Scientist: The target is an Arm DNA-binding domain-containing protein from Pseudomonadota, possibly just one domain of it: MLNDAKLRGAKPRDKAYKLTDSHRLYLEVKPSGGKLWRWNYSYDGKQKSMNFGIYPMVSLLDARTKRDEAYAVLC

The starting binder is a nanobody, numbered sequentially along its chain: QVQLVESGGGLVQPGGSLRLSCAASGFTLSDYNVGWFRQDPGKEREFVAALLLIADLPAYADSVKGRFTISRDNAKNTLYLQMNNPKPEDTAVYYCARGYPGSVGVKPERFEYWGQGTQVTVSS

Structure prediction before any mutation:
């Protein structure tokens, strides 16, 4: 589970890396220092992902809300 | 700059058909949630149909399922709403809209840019 301290404290590295929350939501930390929310899902037997926007403009609560709305659309 | 321009509205008989067009400029339609909303005077805008980025999935309001079809032409960057078997209850101003980057769902609050609207009137 993520929290704001982990999100704010995440430092860029030479390669992009992930900070995983629950239910397939994660924050991608880019080498540039950008922090992008992504959500992995399956549809029609295929693995897919979505962008939910950039932290901190999209908060942890906002990202979790988007995940829940996206799941509802698929059902 | 982002623009959405609706056309094709007008008067239609119940049981007829009408096709609305939304010409988009300043962005590529396939990169965003895009859709159609409608509004009666004195009421809030309501969702009609959308093409959602999630799974490239069309979504429809229950009131229009089976009668309306949303589609797009990527070469023309144009969104369509085919209105078959319209009813008097479908009379409204129809708006084309583009979602905020990274938004999901079909609530009007999830949409950032809006056209000026086109009137559809279903007689009787």
């Amino acid at each position: 589970m993520l929290n704001d301290a982990k999100l704010r404290g995440a430092k860029p590295r030479d390669k992009a890396y992930k900070l995983t929350d629950s239910h397939r939501l994660y924050l991608e930390v880019k080498p540039s220092g950008g922090k992008l929310w992504r959500w992995n899902y399956s549809y029609d037997g295929k693995q897919k992902s979505m962008n939910f926007g950039i932290y901190p403009m999209v908060s942890l609560l906002d990202a979790r809300t988007k995940r829940d709305e996206a799941y509802a659309v698929l059902c | 700059q982002v623009q959405l321009v609706e056309s094709g509205g007008g008067l239609v008989q119940p049981g007829g058909s009408l096709r609305l067009s939304c010409a988009a400029s300043g962005f590529t339609l396939s990169d965003y949630n895009v859709g159609w909303f409608r509004q009666d005077p004195g009421k809030e805008r309501e969702f009609v149909a959308a093409l959602l980025l999630i799974a490239d999935l069309p979504a429809y309001a229950d009131s229009v399922k089976g009668r309306f079809t949303i589609s797009r032409d990527n070469a023309k960057n144009t969104l369509y709403l085919q209105m078959n078997n319209p009813k008097p209850e479908d009379t409204a101003v129809y708006y084309c809209a583009r979602g905020y980057p990274g938004s999901v769902g079909v609530k009007p609050e999830r949409f950032e840019y809006w056209g000026q609207g086109t009137q559809v009137t279903v007689s009787s």

Which part of the target are we looking at?

Colleague: A site made of strand residues W39, Y41, Y43, K48, M50, N51, F52 and G53, and helix residues K66, E69, A70, V73 and L74. Nothing here is measured; every structure and outcome is computed. Each design is compared with the template, the best design so far.

Scientist: Take L52Y/I54F/A55P in the binder's CDR2. The starting nanobody has no reliable pose, so the old residues have no assignable contacts. Is this design predicted to bind more tightly?

Colleague: No, less tightly. It also lacks a reliable pose, so contacts cannot explain the difference.

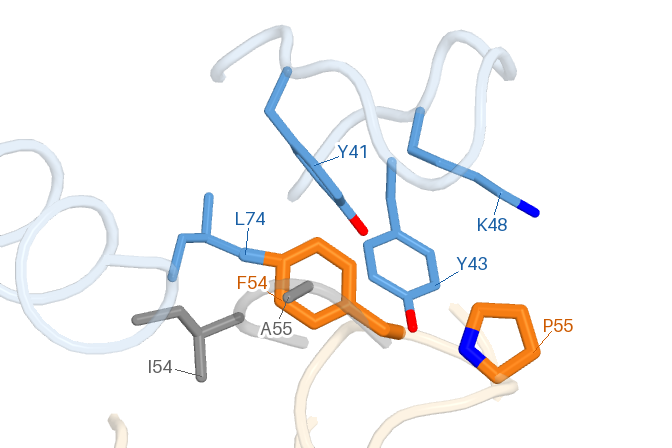
I54F and A55P near target Y41, Y43, K48 and L74, with the old binder laid onto the new pose, old side chains gray, new ones orange and target residues blue. In every panel, a dashed line is a polar contact in that particular model; the description keeps to bonds found in a majority of the models.

Scientist: Would G102F, in CDR3 of that same starting binder, change predicted binding?

Colleague: Yes, it becomes far stronger, and this is the new template. A well-defined pose appears, with F102 against target N51, F52 and G53 and a backbone hydrogen bond to target K66. The ring probably supplies an anchor by covering the strand where G53, having no side chain, leaves room. Replacing glycine may also stiffen the loop.

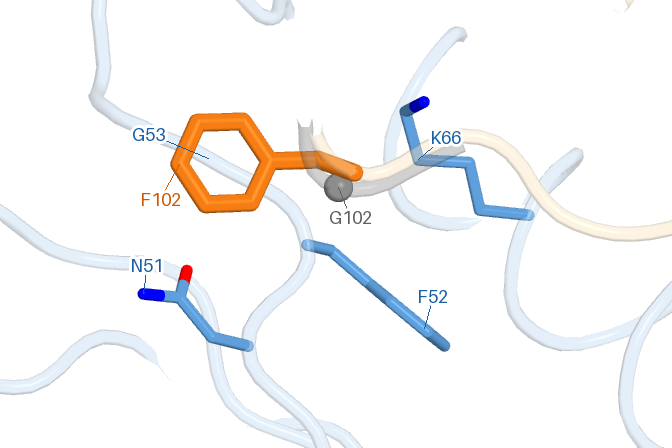
G102F with target N51, F52, G53 and K66.

Scientist: The binder's L52 now rests against target V73. Does L52I impair modelled binding?

Colleague: Yes, severely, and the pose becomes uncertain. Isoleucine is the same size as leucine but branches next to the backbone, so shape seems to matter here, either for the contact or for supporting CDR2.

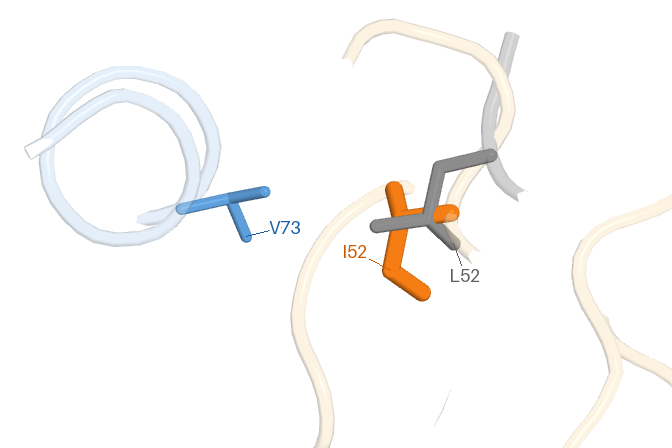
L52I with target V73.

Scientist: Next is Y100R/F102G/R110Y in CDR3. Y100 has no lasting contact, F102 covers the target's strand, and R110 forms a salt bridge with target E69. Is the predicted binding tighter?

Colleague: No, weaker. R100 also makes no lasting contact, while Y110 hydrogen-bonds to E69 and lies against it. G102 keeps the backbone bond to target K66 but loses the ring's packing, the likeliest cost.

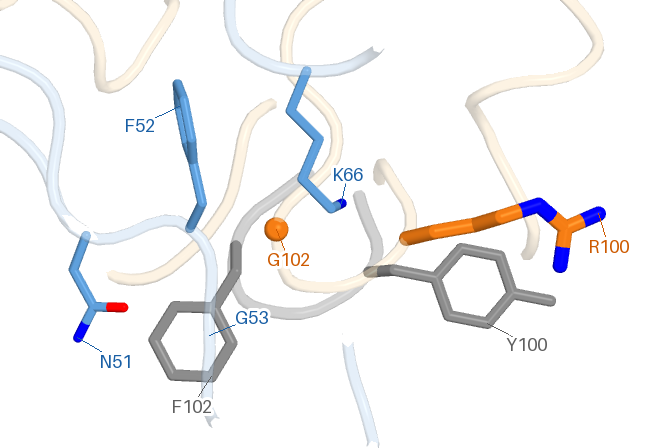
F102G and Y100R with target N51, F52, G53 and K66.

Scientist: In L57I/F102M/S103D, the outgoing L57 leans on target Y43, F102 on the strand, and S103 grazes target K66. Would the computed binding differ?

Colleague: Yes, it is much weaker, with no dependable pose. Flexible methionine may be a poor substitute for a flat ring, and any attraction between D103 and K66 is not enough to compensate. The mutations' separate effects are unknown.

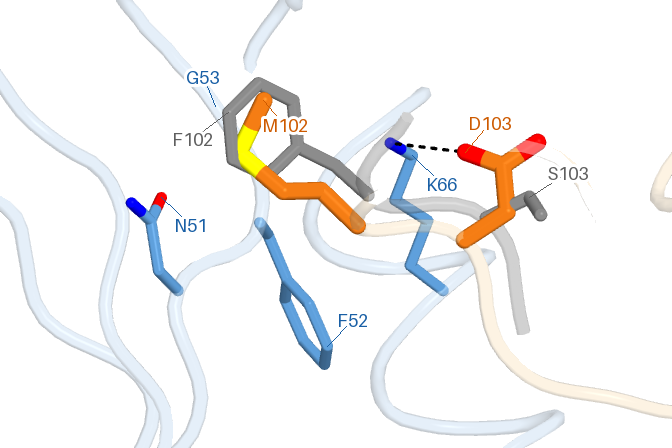
F102M and S103D with target N51, F52, G53 and K66.

Scientist: Does L52Y/F102L/R110K harm predicted binding? It changes the residues touching target V73, the N51 to G53 stretch and E69, respectively.

Colleague: Yes, greatly, and the binder can no longer be placed reliably. Keeping 102 hydrophobic and 110 positive does not suffice in this combination, although the bulkier Y52 could be responsible by itself.

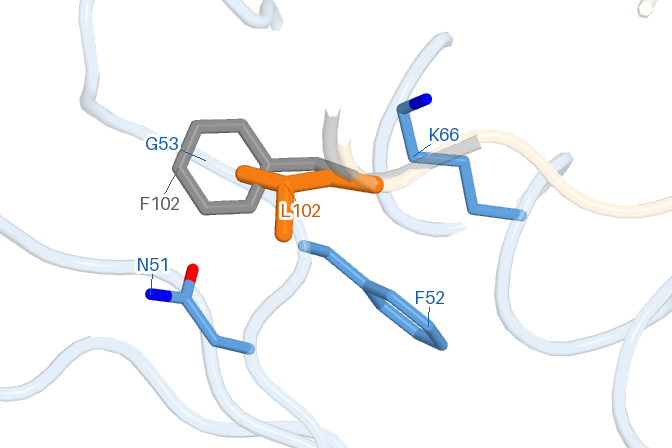
F102L with target N51, F52, G53 and K66.

Scientist: Consider L52G/A55K/L57T. L52 meets target V73, A55 and L57 both meet target Y43, and A55 has a backbone hydrogen bond to target Y41. Is tighter binding expected?

Colleague: No, far weaker, with no clear pose. The design strips nonpolar surface from CDR2 and puts a long, charged side chain beside the target's tyrosines. Either could upset the packing.

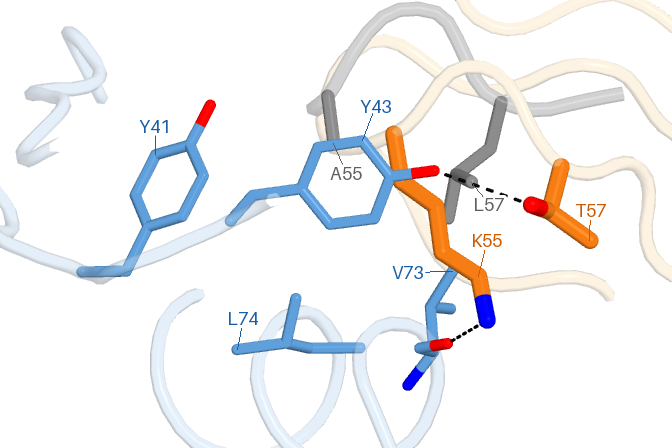
A55K and L57T with target Y41, Y43, V73 and L74.

Scientist: What about I54L/P58R/G99A? I54 sits against target Y41, M50, A70 and L74, while P58 and G99 make no lasting contact. Does the prediction shift?

Colleague: Yes, toward stronger binding, and all three mutations enter the template. L54 keeps those contacts and also reaches target W39 and V73. Branching farther from the backbone, it probably fills this hydrophobic pocket between strands and helix better. R58 and A99 have no steady contacts, but could contribute through loop shape.

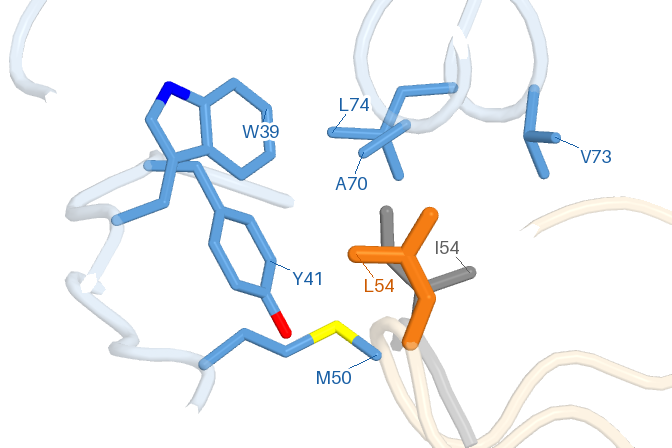
I54L with target W39, Y41, M50, A70, V73 and L74.

Scientist: Now L54S/S103D/V104I. L54 fills that pocket, S103 brushes target M50 and K66, and V104 nestles against target F52, E69 and A70. Is modelled binding impaired?

Colleague: Yes, badly, and no firm pose remains. Small, polar serine would leave much of the pocket empty, which is a plausible cause, though the new charge at 103 and extra bulk at 104 may add to it.

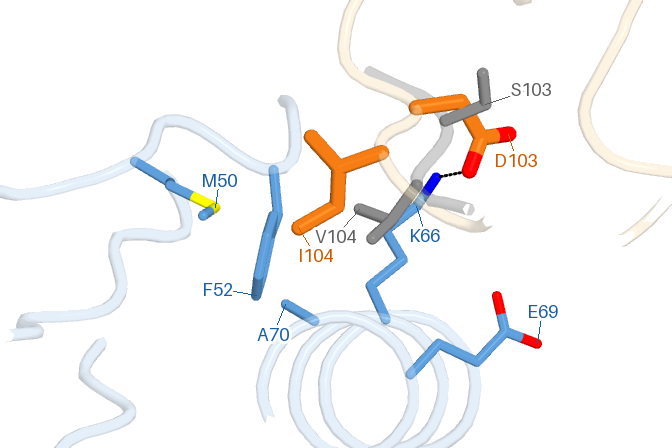
V104I and S103D with target M50, F52, K66, E69 and A70.

Scientist: L54Y/F102L/R110A replaces the pocket leucine, the ring on the strand and the salt bridge to target E69. Does it bind more tightly in the predictions?

Colleague: No, much less tightly, and its placement is uncertain. Tyrosine may be too large and polar for the pocket, leucine offers less flat surface than phenylalanine, and alanine cannot pair with E69.

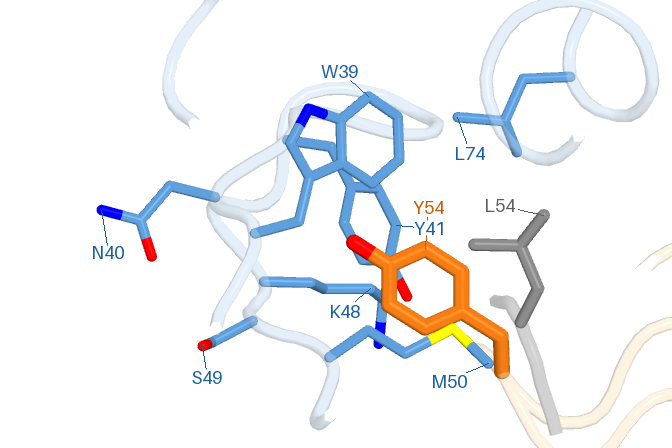
L54Y, with the variant laid onto the earlier design's pose, beside target W39, N40, Y41, K48, S49, M50 and L74.

Scientist: L54I/F102G/R110S changes those same contact residues. Would predicted binding be any different from the template's?

Colleague: Yes, far weaker, though a pose survives. I54 stays in the pocket but misses target V73, which the binder's L52 and L57 now touch. G102 keeps only the backbone bond to target K66, and S110 has no steady partner. With I54 present in an earlier template, the losses in CDR3 seem the likelier main cause.

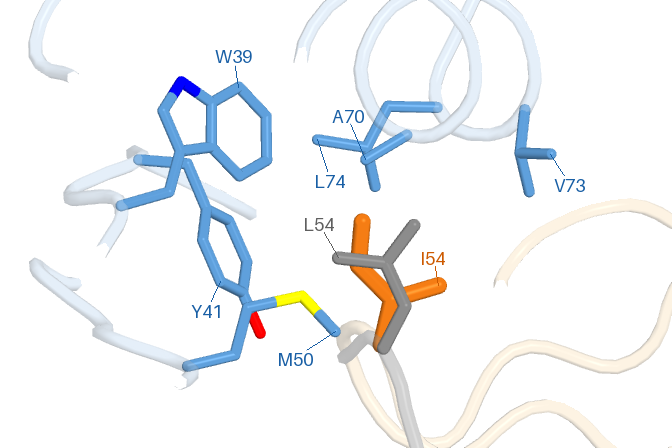
L54I with target W39, Y41, M50, A70, V73 and L74.

Scientist: In L53V/P108R/R110Y, L53 only skims target M50, P108 has no lasting contact, and R110 pairs with target E69. Does this impair computed binding?

Colleague: No, it improves it, and the template takes all three. V53 settles against M50, Y110 hydrogen-bonds to and packs against E69, and R108 has no steady contact. The closer packing may explain the gain, and the salt bridge appears dispensable. R110Y also accompanied F102G in an earlier design predicted to be weaker, so it cannot be credited alone.

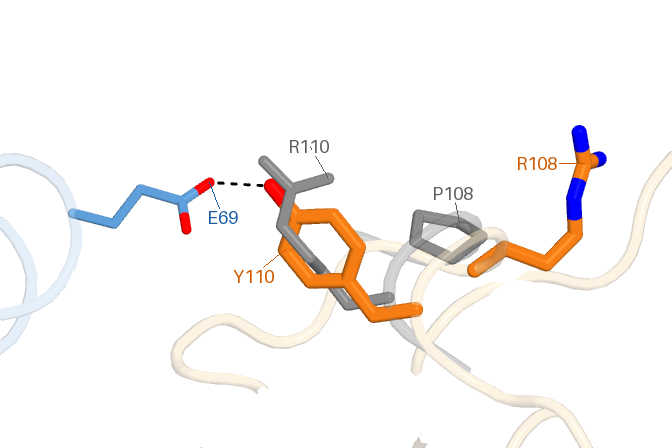
R110Y and P108R with target E69.

Scientist: Is L54M/L57R/F102S predicted to bind more tightly? The old residues touch the target's pocket, its Y43 and its N51 to G53 stretch.

Colleague: No, far less tightly, with no trustworthy pose. Methionine is still hydrophobic, but the other mutations put charged or polar groups where nonpolar ones packed, which may be the greater problem.

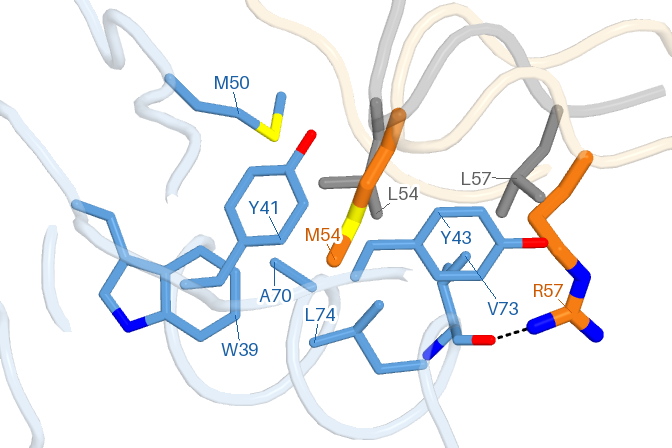
L54M and L57R with target W39, Y41, Y43, M50, A70, V73 and L74.

Scientist: Then A55L/F102W/V104D. A55 now packs against target Y41 and Y43, F102 against the strand, and V104 against target F52, K66, E69 and A70. Would the modelled binding change?

Colleague: Yes, it weakens sharply and the pose is unresolved. Aspartate would bury a negative charge near E69, and the larger residues at 55 and 102 may crowd their neighbors. That leaves tryptophan's own effect open.

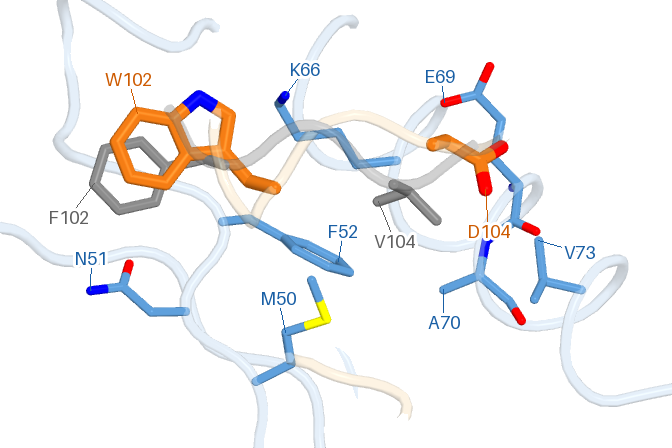
F102W and V104D, with the variant laid onto the earlier design's pose, beside target M50, N51, F52, K66, E69, A70 and V73.

Scientist: Does A55P/L57Y/V104T damage predicted binding? A55 and L57 lie along the target's tyrosines, and V104 sits between its F52 and the helix.

Colleague: Yes, heavily, leaving no reliable pose. Proline restricts the backbone and lacks an amide hydrogen, so it could disrupt the bond to target Y41. Threonine brings a hydroxyl into valine's nonpolar contact, and Y57 adds bulk.

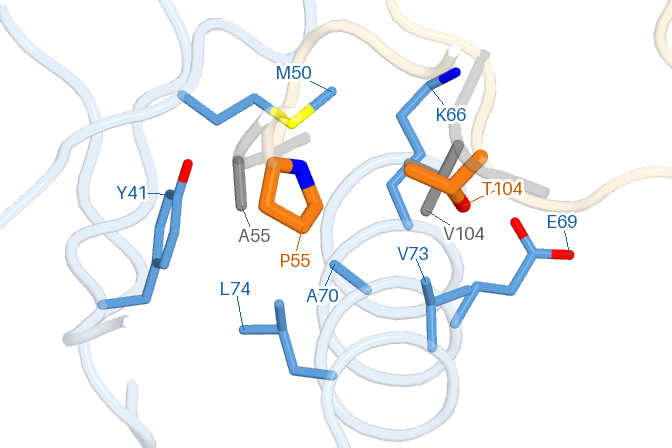
V104T and A55P, with the variant laid onto the earlier design's pose, beside target Y41, M50, K66, E69, A70, V73 and L74.

Scientist: L54F/A55V/F102G changes the residues in the pocket, beside target Y41 and over target G53. Is it expected to bind more tightly?

Colleague: No, much less tightly, without a settled pose. Some earlier G102 designs keep a pose, which suggests that the added bulk at 54 and 55 compounds the loss of the ring.

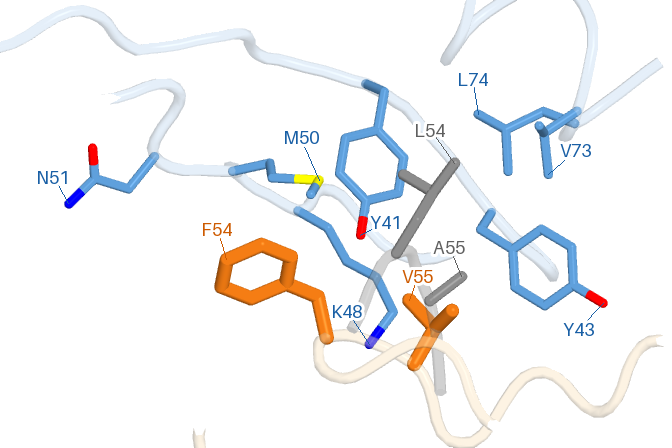
L54F and A55V, with the variant laid onto the earlier design's pose, beside target Y41, Y43, K48, M50, N51, V73 and L74.

Scientist: Would L57M alone alter predicted binding? The leucine rests on target Y43.

Colleague: No, it is essentially unchanged, so the template keeps leucine. M57 holds on to Y43 and also reaches target V73. A flexible nonpolar chain apparently suits this spot, but the added contact brings no clear gain.

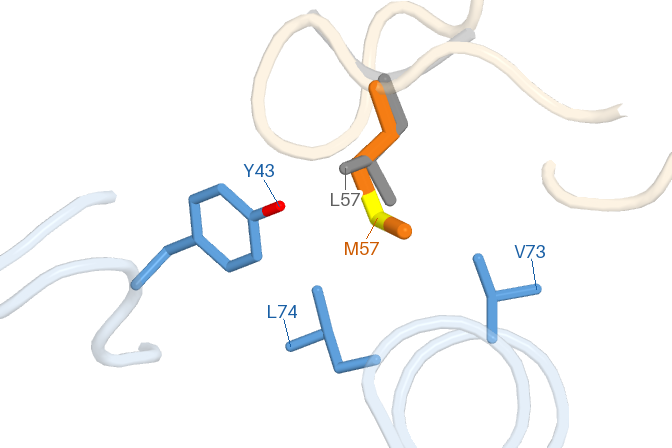
L57M with target Y43, V73 and L74.

Scientist: The binder's V53 lies against target M50. Does V53W impair computed binding?

Colleague: Yes, drastically, and the pose becomes uncertain. Both leucine and valine allow a pose here, so tryptophan's large, rigid rings probably exceed the available space.

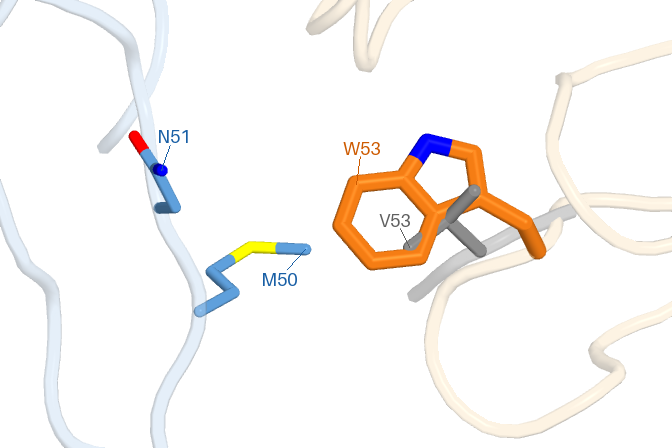
V53W with target M50 and N51.

Scientist: Take A55M/V104W/Y110H. A55 touches target Y41 and Y43, V104 touches target F52 and the helix, and Y110 engages target E69. Is tighter binding predicted?

Colleague: No, far weaker, with no dependable pose. Methionine and tryptophan may overfill spaces suited to small residues, and the shorter histidine may not reach E69.

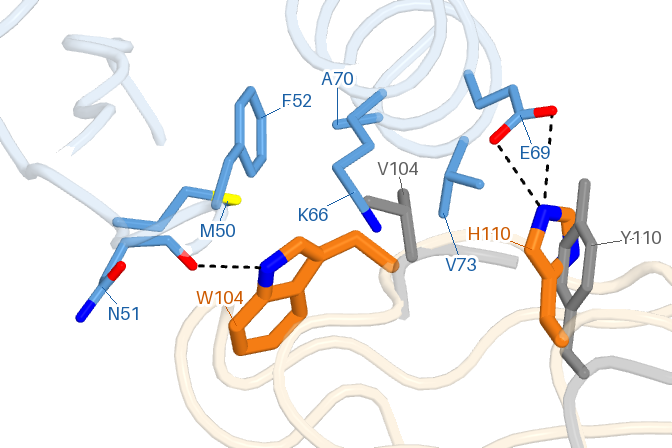
V104W and Y110H with target M50, N51, F52, K66, E69, A70 and V73.

Scientist: Which design comes out best overall?

Colleague: The one carrying L53V/I54L/P58R/G99A/G102F/P108R/R110Y. It has a confidently modelled interface and is predicted to bind far better than the start: QVQLVESGGGLVQPGGSLRLSCAASGFTLSDYNVGWFRQDPGKEREFVAALLVLADLRAYADSVKGRFTISRDNAKNTLYLQMNNPKPEDTAVYYCARAYPFSVGVKREYFEYWGQGTQVTVSS

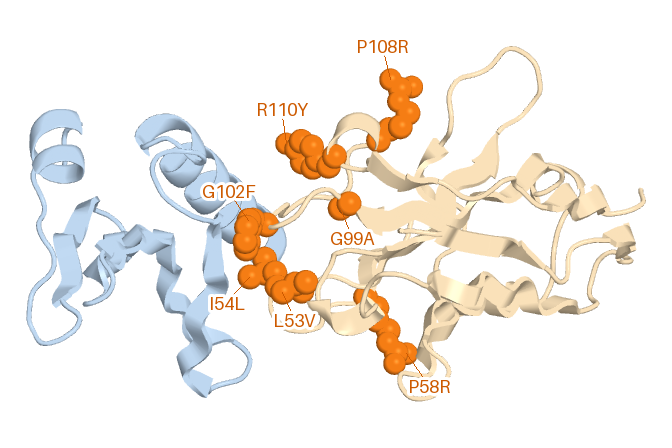
The whole final complex, target pale blue and binder pale orange, with side chains that differ from the start as orange spheres.

Scientist: So what does this target want from a binder?

Colleague: The predictions favor closely fitted, mostly nonpolar side chains on CDR2 and CDR3. The clearest case is phenylalanine at binder position 102, covering target N51, F52 and G53 while its backbone bonds to K66. They also favor leucine at 54, in the pocket of target W39, Y41, M50, A70, V73 and L74.

Around those, the favored binder has valine at 53 against target M50, a small alanine at 55 with its backbone bonded to target Y41, and leucine or methionine at 57 on target Y43. Valine at 104 fits between the target's F52 and helix, and tyrosine at 110 gives target E69 both packing and a hydrogen bond. Leucine at 52 is worth keeping, even without a steady contact in the final model.

The predictions argue against isoleucine at 52 and tryptophan at 53, each tested alone. They also discourage losing the ring at 102, enlarging 54, 55 or 104, and putting polar or charged groups into the nonpolar contacts, though those warnings rest largely on combined mutations.